# Antibody variants against a cyanobacterial ArsR regulator

The target is an ArsR family transcriptional regulator from Cyanophyceae.

Target sequence: MAIANSVPPEVLEQVAEYFNILSNPMRLQILNLLGEGEKCVQELVEITQTSQANVSKHLKIMLQGGIINRRPEGTSAYYYIEDSLIFDLSHLVCNHLAEKMEKQALKFRNITLAQQKNK

Starting Fv, with heavy (H:) and light (L:) chains each numbered sequentially: VH: QVQLVQSGAEVKKPGASVKVSCKASGYDFRSFAIHWVRQAPGQGLEWMGRIFVGWNEAKYAPRLQDRVTMTRDTSTSTVYMELSSLRSEDTAVYYCARDGRADERALAYWGQGTTVTVSS VL: DVVMTQSPLSLPVTLGQPASISCKSSQSLLDKLGNNLLNWFQQRPGQSPRRLIYEASNRVSGVPDRFSGSGSGTDFTLKISRVEAEDVGVYYCMQNYEDPYTFGQGTRLEIK

This is the structural model for those sequences.
């Protein structure tokens, strides 16, 4: 099935934009924190040890992308993960990376054992 | 409305395991941690640990970490607490509890409790 | 672990009179945002605990205004301005400043 015929170009752009939002370590750190519970900007600033401007910038990107949302509470806004796919993606990616790292560590262990035998 | 409904009472012998369930409703199950707290007869409350449901990651009280396991099933909105190698001292009512919202956090909503009796 | 110490452990009170329960922590519960991470719970006979106060002094919605919390750092107090029959039960303070969360021993409130 040809990709151009089965998936409209605007859907491909939306999928690409979704992954682009996730392709930043600061945004991934913020998502990790929000997955533990709702947080305001001040809490995220304290935990991430970066500027309020930087945190607010990344929150805006994720908010506009529909990944997170916010709810007002008094004079603060509390952010939370709205797109639950984030949890599923994180599980799949982290499990795959963990398997990859285990295989690499086993390779180093086998090299070490082979060197000991030749001694 | 937030509701936590726990499984029924259990009677166990020493050395066995028990698995208590906590079914959540009325909120986004993945967005909040679920804690477990127990209370021996006539005694105070002891925090056992929590599970971050979205990440499927648990943290346990150091005193219990060798024997407690917390899991969840997102398809049924249910959290489980399993305690192994039971002793008579583990006789207690076991509660699940959910965190409140960010500025009201810490054990805002409680299940009805599950009595676990460990006797020979 | 943060040790939480309540006093008194038994509190007989005449209906309509005030009651006061002390809770002391082995370390400060004041976080970097200025919040005291101290909670008060009520457990009526045969029931699950119910949260009354969060962050030392904030009353949970639906909790009668005769309940108030105060204190900061290591010293905290729960007050009931006029005890009613429905207030019988055990009261616990709890810190959520660090893991493991820890409770006070409980204060049993009884009507004389």
């Amino acid at each position: 099935m040809a990709i151009a015929n089965s998936v409209p170009p605007e859907v491909l752009e939306q999928v690409a934009e979704y992954f682009n939002i996730l392709s930043n370590p600061m945004r991934l750190q913020i998502l990790n924190l929000l997955g533990e519970g709702e947080k305001c900007v001040q809490e995220l600033v304290e935990i991430t040890q970066t500027s309020q401007a930087n945190v607010s910038k990344h929150l805006k990107i994720m908010l506009q992308g529909g990944i997170i949302n916010r709810r007002p509470e008094g004079t603060s806004a509390y952010y939370y993960i709205e797109d639950s796919l984030i949890f599923d993606l994180s599980h799949l990616v982290c499990n795959h990376l963990a398997e990859k790292m285990e295989k690499q560590a086993l390779k180093f262990r086998n090299i070490t054992l082979a060197q000991q035998k030749n001694k | 409305q937030v509701q936590l409904v726990q499984s029924g009472a259990e009677v166990k012998k020493p050395g066995a395991s028990v698995k208590v369930s906590c079914k959540a409703s009325g909120y986004d199950f993945r967005s909040f941690a679920i804690h477990w707290v127990r209370q021996a007869p006539g005694q105070g409350l002891e925090w056992m640990g929590r599970i971050f449901v979205g990440w499927n990651e648990a943290k346990y009280a150091p005193r219990l970490q060798d024997r407690v396991t917390m899991t969840r099933d997102t398809s049924t909105s249910t959290v489980y607490m399993e305690l192994s190698s039971l002793r008579s001292e583990d006789t207690a009512v076991y509660y699940c509890a959910r965190d409140g919202r960010a500025d009201e956090r810490a054990l805002a909503y409680w299940g009805q409790g599950t009595t676990v009796t460990v006797s020979s | 672990d943060v040790v939480m110490t309540q006093s008194p452990l038994s509190l007989p009170v005449t209906l309509g009179q005030p009651a006061s329960i002390s809770c002391k922590s082995s370390q400060s519960l004041l976080d970097k945002l200025g919040n005291n991470l101290l909670n008060w719970f009520q457990q009526r006979p045969g029931q699950s605990p119910r949260r009354l106060i969060y962050e030392a002094s904030n009353r949970v919605s639906g909790v009668p205004d005769r309940f108030s919390g105060s204190g900061s750092g290591t010293d905290f107090t729960l007050k009931i301005s006029r005890v009613e029959a429905e207030d019988v039960g055990v009261y616990y303070c709890m810190q959520n400043y660090e893991d493991p969360y820890t409770f006070g021993q409980g204060t049993r409130l009884e009507i004389k």

All structures and changes in binding come from computation, and none has been checked by measurement.

## The CDR-H1 and CDR-H2 loops

H:Gly54 only grazes target Phe87. What does H:Gly54 to Asn do?

It is predicted to weaken binding greatly, so the starting design remains the incumbent, the best so far. The variant cannot be placed reliably on the target. The loop may need glycine's small size or backbone freedom.

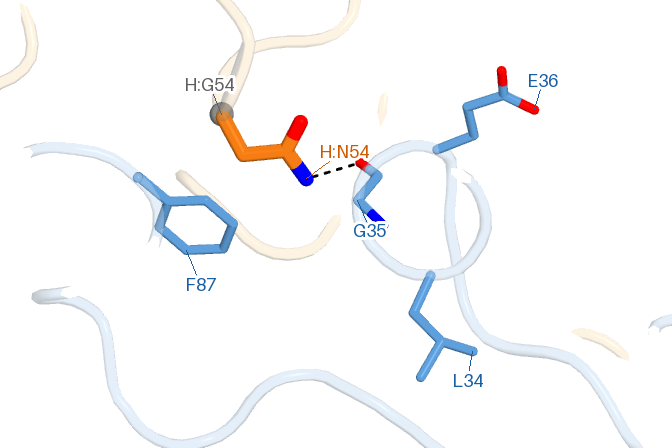
H:Gly54 to Asn, with the old residue gray, the new one orange, and target Leu34, Gly35, Glu36 and Phe87 blue. Dashes in these pictures mark polar contacts in a single prediction; some don't hold up in repeat predictions, and the text doesn't count them.

How does H:Asp28 to Tyr fare, given that the aspartate makes no lasting contact with the target?

The edit is expected to hurt badly. No dependable model of the complex emerges, and the contacts do not explain why.

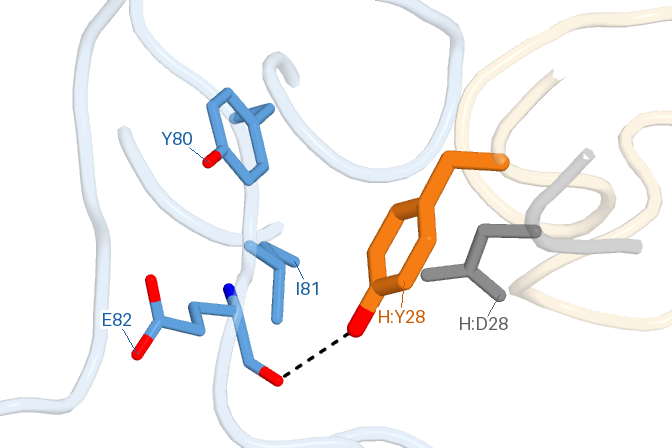
H:Asp28 to Tyr, shown with target Tyr80, Ile81 and Glu82.

H:Phe52 rests against target Glu36. What follows from H:Phe52 to Gly?

Much weaker binding is predicted, and the binder's placement becomes uncertain. Removing the ring probably costs packing surface and loosens the loop.

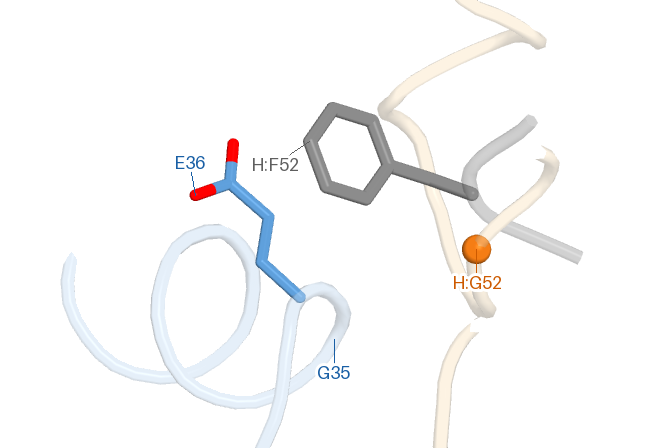
H:Phe52 to Gly beside target Gly35 and Glu36.

H:Ser31 brushes target Gly37 and Ile81, while L:Asn35 in CDR-L1 has no regular partner. What happens with H:Ser31 to Asn plus L:Asn35 to Arg?

The pair is predicted to strengthen binding greatly, and both edits enter the incumbent. H:Asn31 hydrogen-bonds to the backbone of target Ile81, and L:Arg35 lies against target Glu43 in a salt bridge. The longer side chains seem to reach partners the shorter ones miss, though this variant cannot divide the credit.

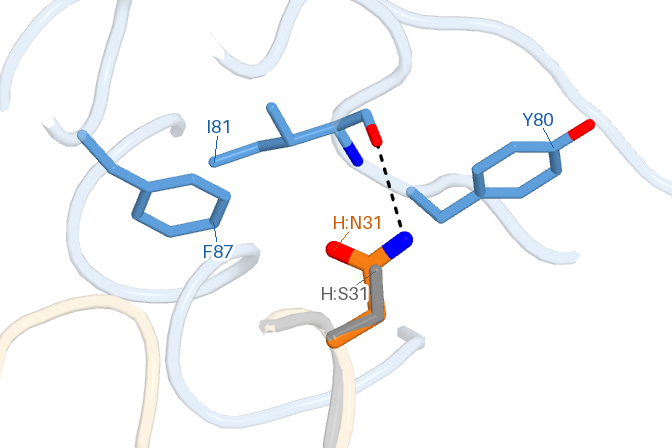
H:Ser31 to Asn near target Tyr80, Ile81 and Phe87.

H:Arg30 hydrogen-bonds to the target's Ser84 backbone, leans on Phe87 and forms a salt bridge with Asp88. H:Trp55 nestles among target Leu31, Asn32, Gly35, Ile81, Ile86, Phe87 and Ser90, hydrogen-bonding to the Asn32 backbone. What comes of H:Arg30 to Lys with H:Trp55 to Ile?

Together they are expected to hurt severely. H:Lys30 keeps target Phe87 and Asp88 but loses the hydrogen bond, and H:Ile55 reaches only Gly35 and Phe87. Reduced contact with this largely helical patch probably outweighs a new bond from the H:Ala102 backbone to target Glu38.

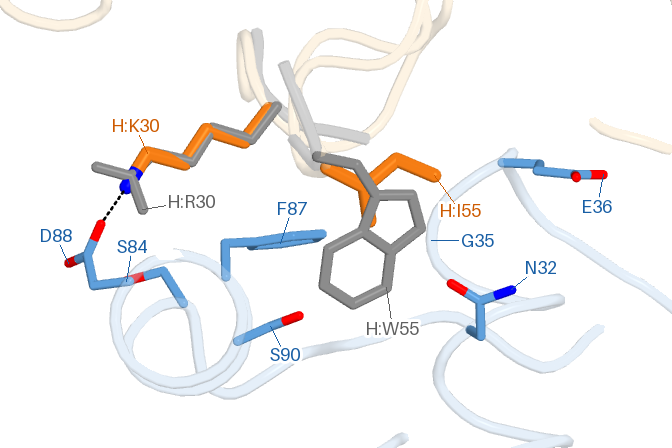
H:Trp55 to Ile and H:Arg30 to Lys among target Asn32, Gly35, Ser84, Phe87 and Asp88.

With H:Arg30 still engaging target Ser84, Phe87 and Asp88, and H:Ala33 skimming Glu36, what is the effect of H:Arg30 to Tyr plus H:Ala33 to Gly?

This combination is predicted to weaken binding. H:Tyr30 touches target Ser84 and Phe87 without the hydrogen bond or salt bridge, and H:Gly33 has no stable contact. Lost charge pairing is a plausible cause, although glycine's flexibility could contribute.

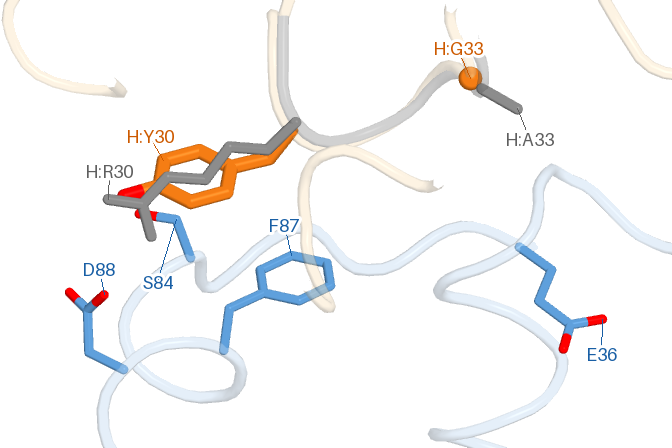
H:Arg30 to Tyr and H:Ala33 to Gly with target Glu36, Ser84, Phe87 and Asp88.

## The CDR-H3 and CDR-L1 loops

H:Ala102 sits against target Glu38 and Tyr78, and H:Asp103 touches the similarly charged Glu73. How does H:Ala102 to Tyr with H:Asp103 to Glu compare?

The variant is expected to bind less well than the incumbent. H:Tyr102 contacts target Glu43 and Tyr78, while H:Glu103 stays against Glu73. The ring may crowd the loop, and the longer acid presumably leaves the repulsion unrelieved.

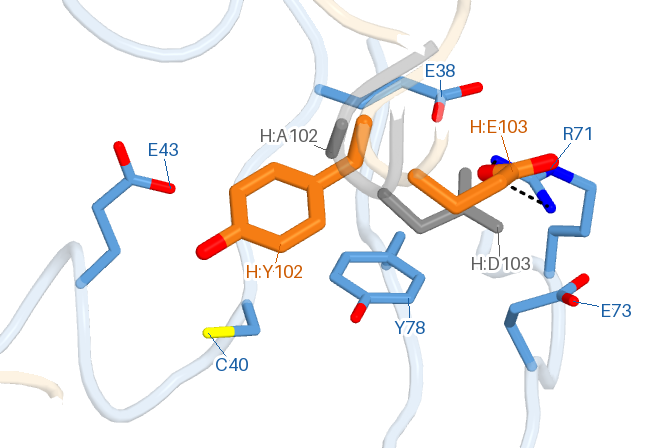
H:Ala102 to Tyr and H:Asp103 to Glu near target Glu38, Glu43, Glu73 and Tyr78.

L:Arg35 forms a salt bridge with target Glu43. What does L:Arg35 to Tyr do alone?

It is expected to hurt. The tyrosine finds no consistent partner, which suggests that arginine's reach and positive charge both suit this acidic spot.

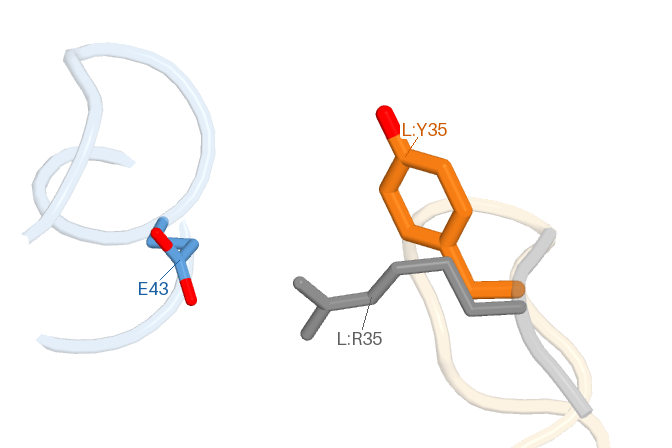
L:Arg35 to Tyr with target Glu43.

H:Arg101 forms a salt bridge with target Glu38 and lies against Arg71 despite their shared charge. What if H:Arg101 to Lys accompanies L:Arg35 to Leu, which replaces a partner of target Glu43?

A large loss of binding is predicted. H:Lys101 retains only its packing with target Arg71, and L:Leu35 makes no persistent contact. Losing the salt bridges is the likely cause, and at H:101 positive charge alone appears insufficient to hold Glu38.

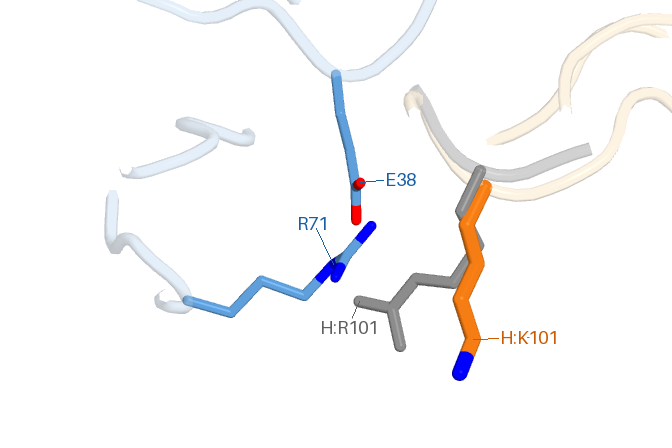
H:Arg101 to Lys beside target Glu38 and Arg71.

H:Asp28 lacks a steady partner, H:Asp103 touches target Glu73, and H:Arg105 pairs with Glu43 near the positive Lys39. What results from H:Asp28 to Ser, H:Asp103 to Pro and H:Arg105 to Tyr together?

They are predicted to strengthen binding, and this variant becomes the incumbent. H:Ser28 still has no partner, H:Pro103 rests on target Tyr78, and H:Tyr105 hydrogen-bonds to Glu43 and the Glu38 backbone. Hydrogen bonds also appear from H:Arg30 to target Ser84, and from the H:Ala102 backbone to target Glu38 and Arg71. Proline may relieve repulsion and steady the loop, but its effect is not isolated.

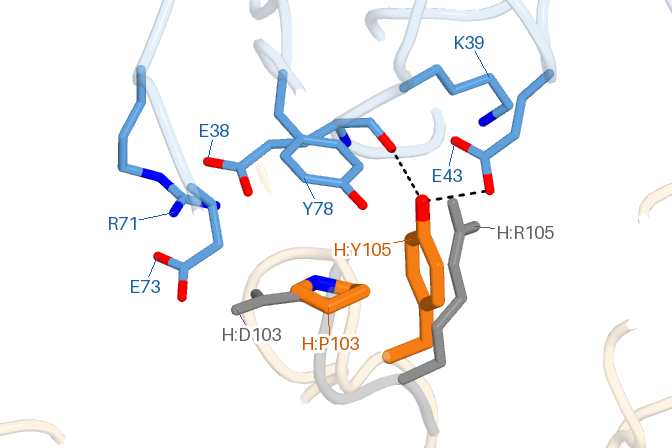
H:Arg105 to Tyr and H:Asp103 to Pro among target Glu38, Lys39, Glu43, Glu73 and Tyr78.

H:Tyr105 now hydrogen-bonds to target Glu43 and the Glu38 backbone. What does the reverse edit, H:Tyr105 to Arg, bring?

The reversal is expected to help and is carried forward. Arginine keeps the backbone bond and restores the salt bridge with target Glu43, apparently outweighing repulsion from Lys39. The previous gain therefore probably comes from H:Ser28, H:Pro103 or both.

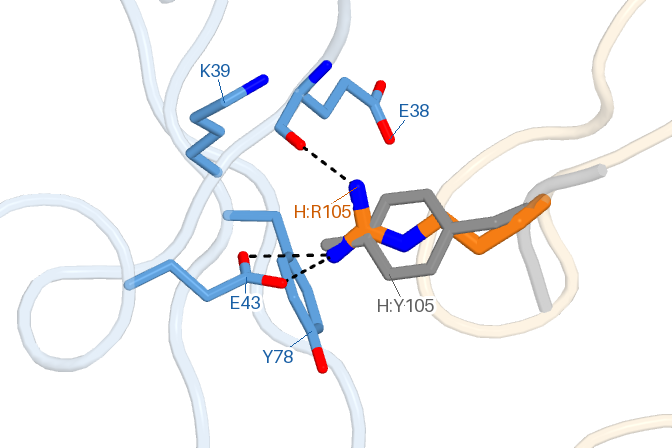
H:Tyr105 to Arg with target Glu38, Lys39, Glu43 and Tyr78.

## Packing and backbone contacts across the loops

H:Trp55 covers the target's helical patch and bonds to the Asn32 backbone. H:Ala102 touches target Tyr78 and bonds through its own backbone to Glu38 and Arg71, while L:Lys32 forms a salt bridge with Glu46. How do H:Trp55 to Phe, H:Ala102 to Lys and L:Lys32 to Tyr fare together?

The set is predicted to weaken binding sharply. H:Phe55 preserves the packing without the hydrogen bond, and L:Tyr32 touches target Glu43 and Glu46 with no salt bridge. H:Lys102 adds a bridge to target Glu43 and further contact with Glu38. However, H:Arg101 loses packing with target Glu38, H:Pro103 leaves Tyr78, and H:Arg105 loses its bond to the Glu38 backbone. These scattered losses seem to exceed the gains, and no single edit can be blamed.

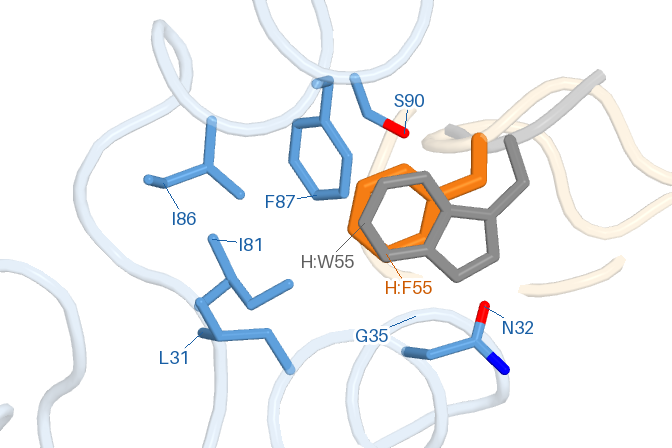
H:Trp55 to Phe amid target Leu31, Asn32, Gly35, Ile81, Ile86, Phe87 and Ser90.

H:Asn31 hydrogen-bonds to the backbone of target Ile81. What does H:Asn31 to Gln do?

Predicted binding is about the same, so the incumbent keeps asparagine. Glutamine makes the same bond, suggesting that either amide can serve.

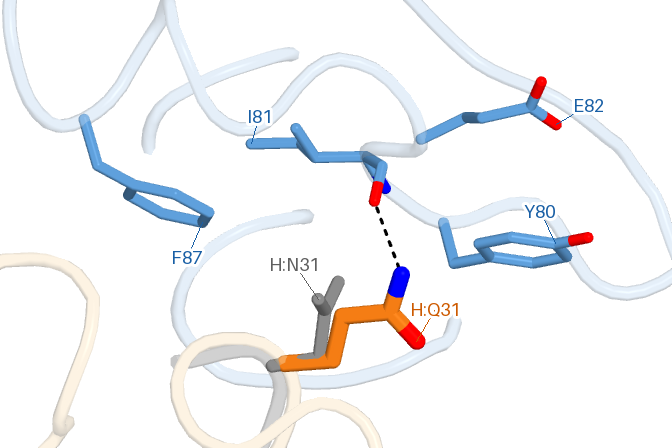
H:Asn31 to Gln near target Tyr80, Ile81, Glu82 and Phe87.

H:Phe52 lies on target Glu36, and H:Pro103 on Glu73 and Tyr78. What follows from H:Phe52 to His plus H:Pro103 to Trp?

These edits are expected to hurt considerably. Both new residues keep the old partners, and H:Trp103 adds target Arg71. Yet H:Trp55 loses target Ile81, H:Ala102 loses its backbone bond to Arg71, and H:Arg30 shifts its bond from the Ser84 side chain to the backbone. A bulkier residue at H:103 or a more polar ring at H:52 may disturb the wider fit.

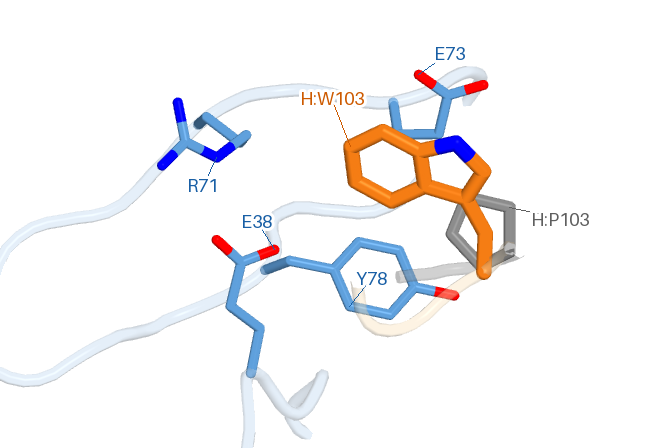
H:Pro103 to Trp with target Glu38, Arg71, Glu73 and Tyr78.

H:Ala102 touches target Tyr78, and its backbone bonds to Glu38 and Arg71. How does H:Ala102 to Pro compare?

It is predicted to leave binding essentially unchanged, and alanine stays. Proline, lacking a backbone NH, loses the bond to target Glu38 but keeps the one to Arg71 and packs against Glu38 and Tyr78. H:Pro103 slips off Tyr78. Added packing or rigidity may offset these losses.

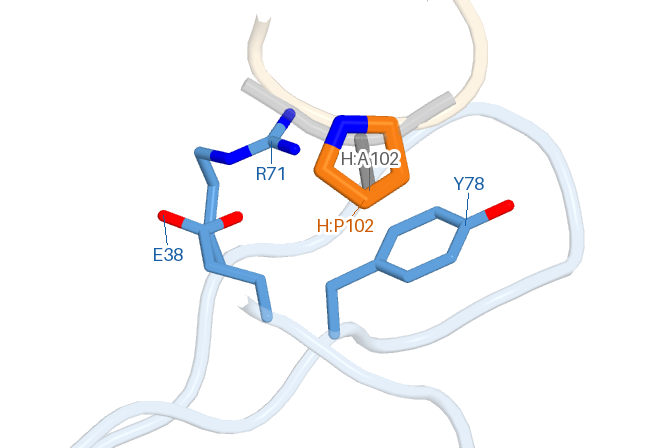
H:Ala102 to Pro beside target Glu38, Arg71 and Tyr78.

## The whole interface

The best design carries H:Asp28 to Ser, H:Ser31 to Asn, H:Asp103 to Pro and L:Asn35 to Arg. It is predicted to bind far more strongly than the start, with a confidently modelled interface.

Its sequence: VH: QVQLVQSGAEVKKPGASVKVSCKASGYSFRNFAIHWVRQAPGQGLEWMGRIFVGWNEAKYAPRLQDRVTMTRDTSTSTVYMELSSLRSEDTAVYYCARDGRAPERALAYWGQGTTVTVSS VL: DVVMTQSPLSLPVTLGQPASISCKSSQSLLDKLGRNLLNWFQQRPGQSPRRLIYEASNRVSGVPDRFSGSGSGTDFTLKISRVEAEDVGVYYCMQNYEDPYTFGQGTRLEIK

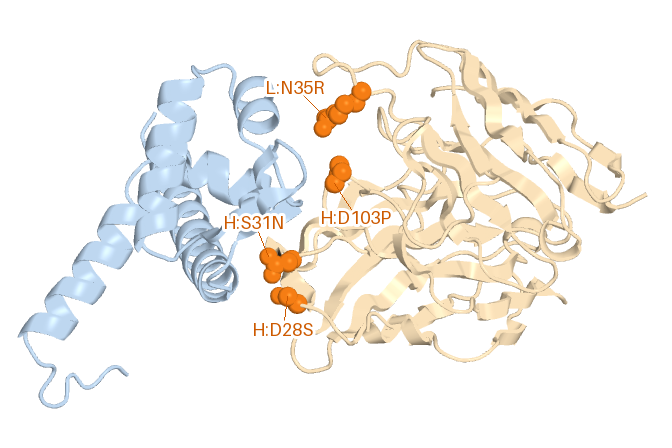
The final complex, with the target pale blue, the binder pale orange, and side chains that differ from the start as orange spheres.

On the target's helical patch, the predictions favor side chains that both pack and hydrogen-bond: H:Trp55 at Asn32 and Phe87, and H:Arg30 at Ser84 and Asp88. Nearby they prefer glycine at H:54, phenylalanine at H:52 and an amide at H:31 for the target's Ile81 backbone.

The target's acidic residues are best matched in the models by long, positive side chains: H:Arg101 for Glu38, H:Arg105 and L:Arg35 for Glu43, and L:Lys32 for Glu46. Near target Tyr78, compact neutral residues are favored, with alanine or proline at H:102 and proline at H:103.

The predictions argue against giving up those salt bridges, shrinking H:Phe52 or H:Trp55, and placing large aromatic rings at H:28, H:102 or H:103. Several of these preferences rest on combined edits, so they are less certain for any single position.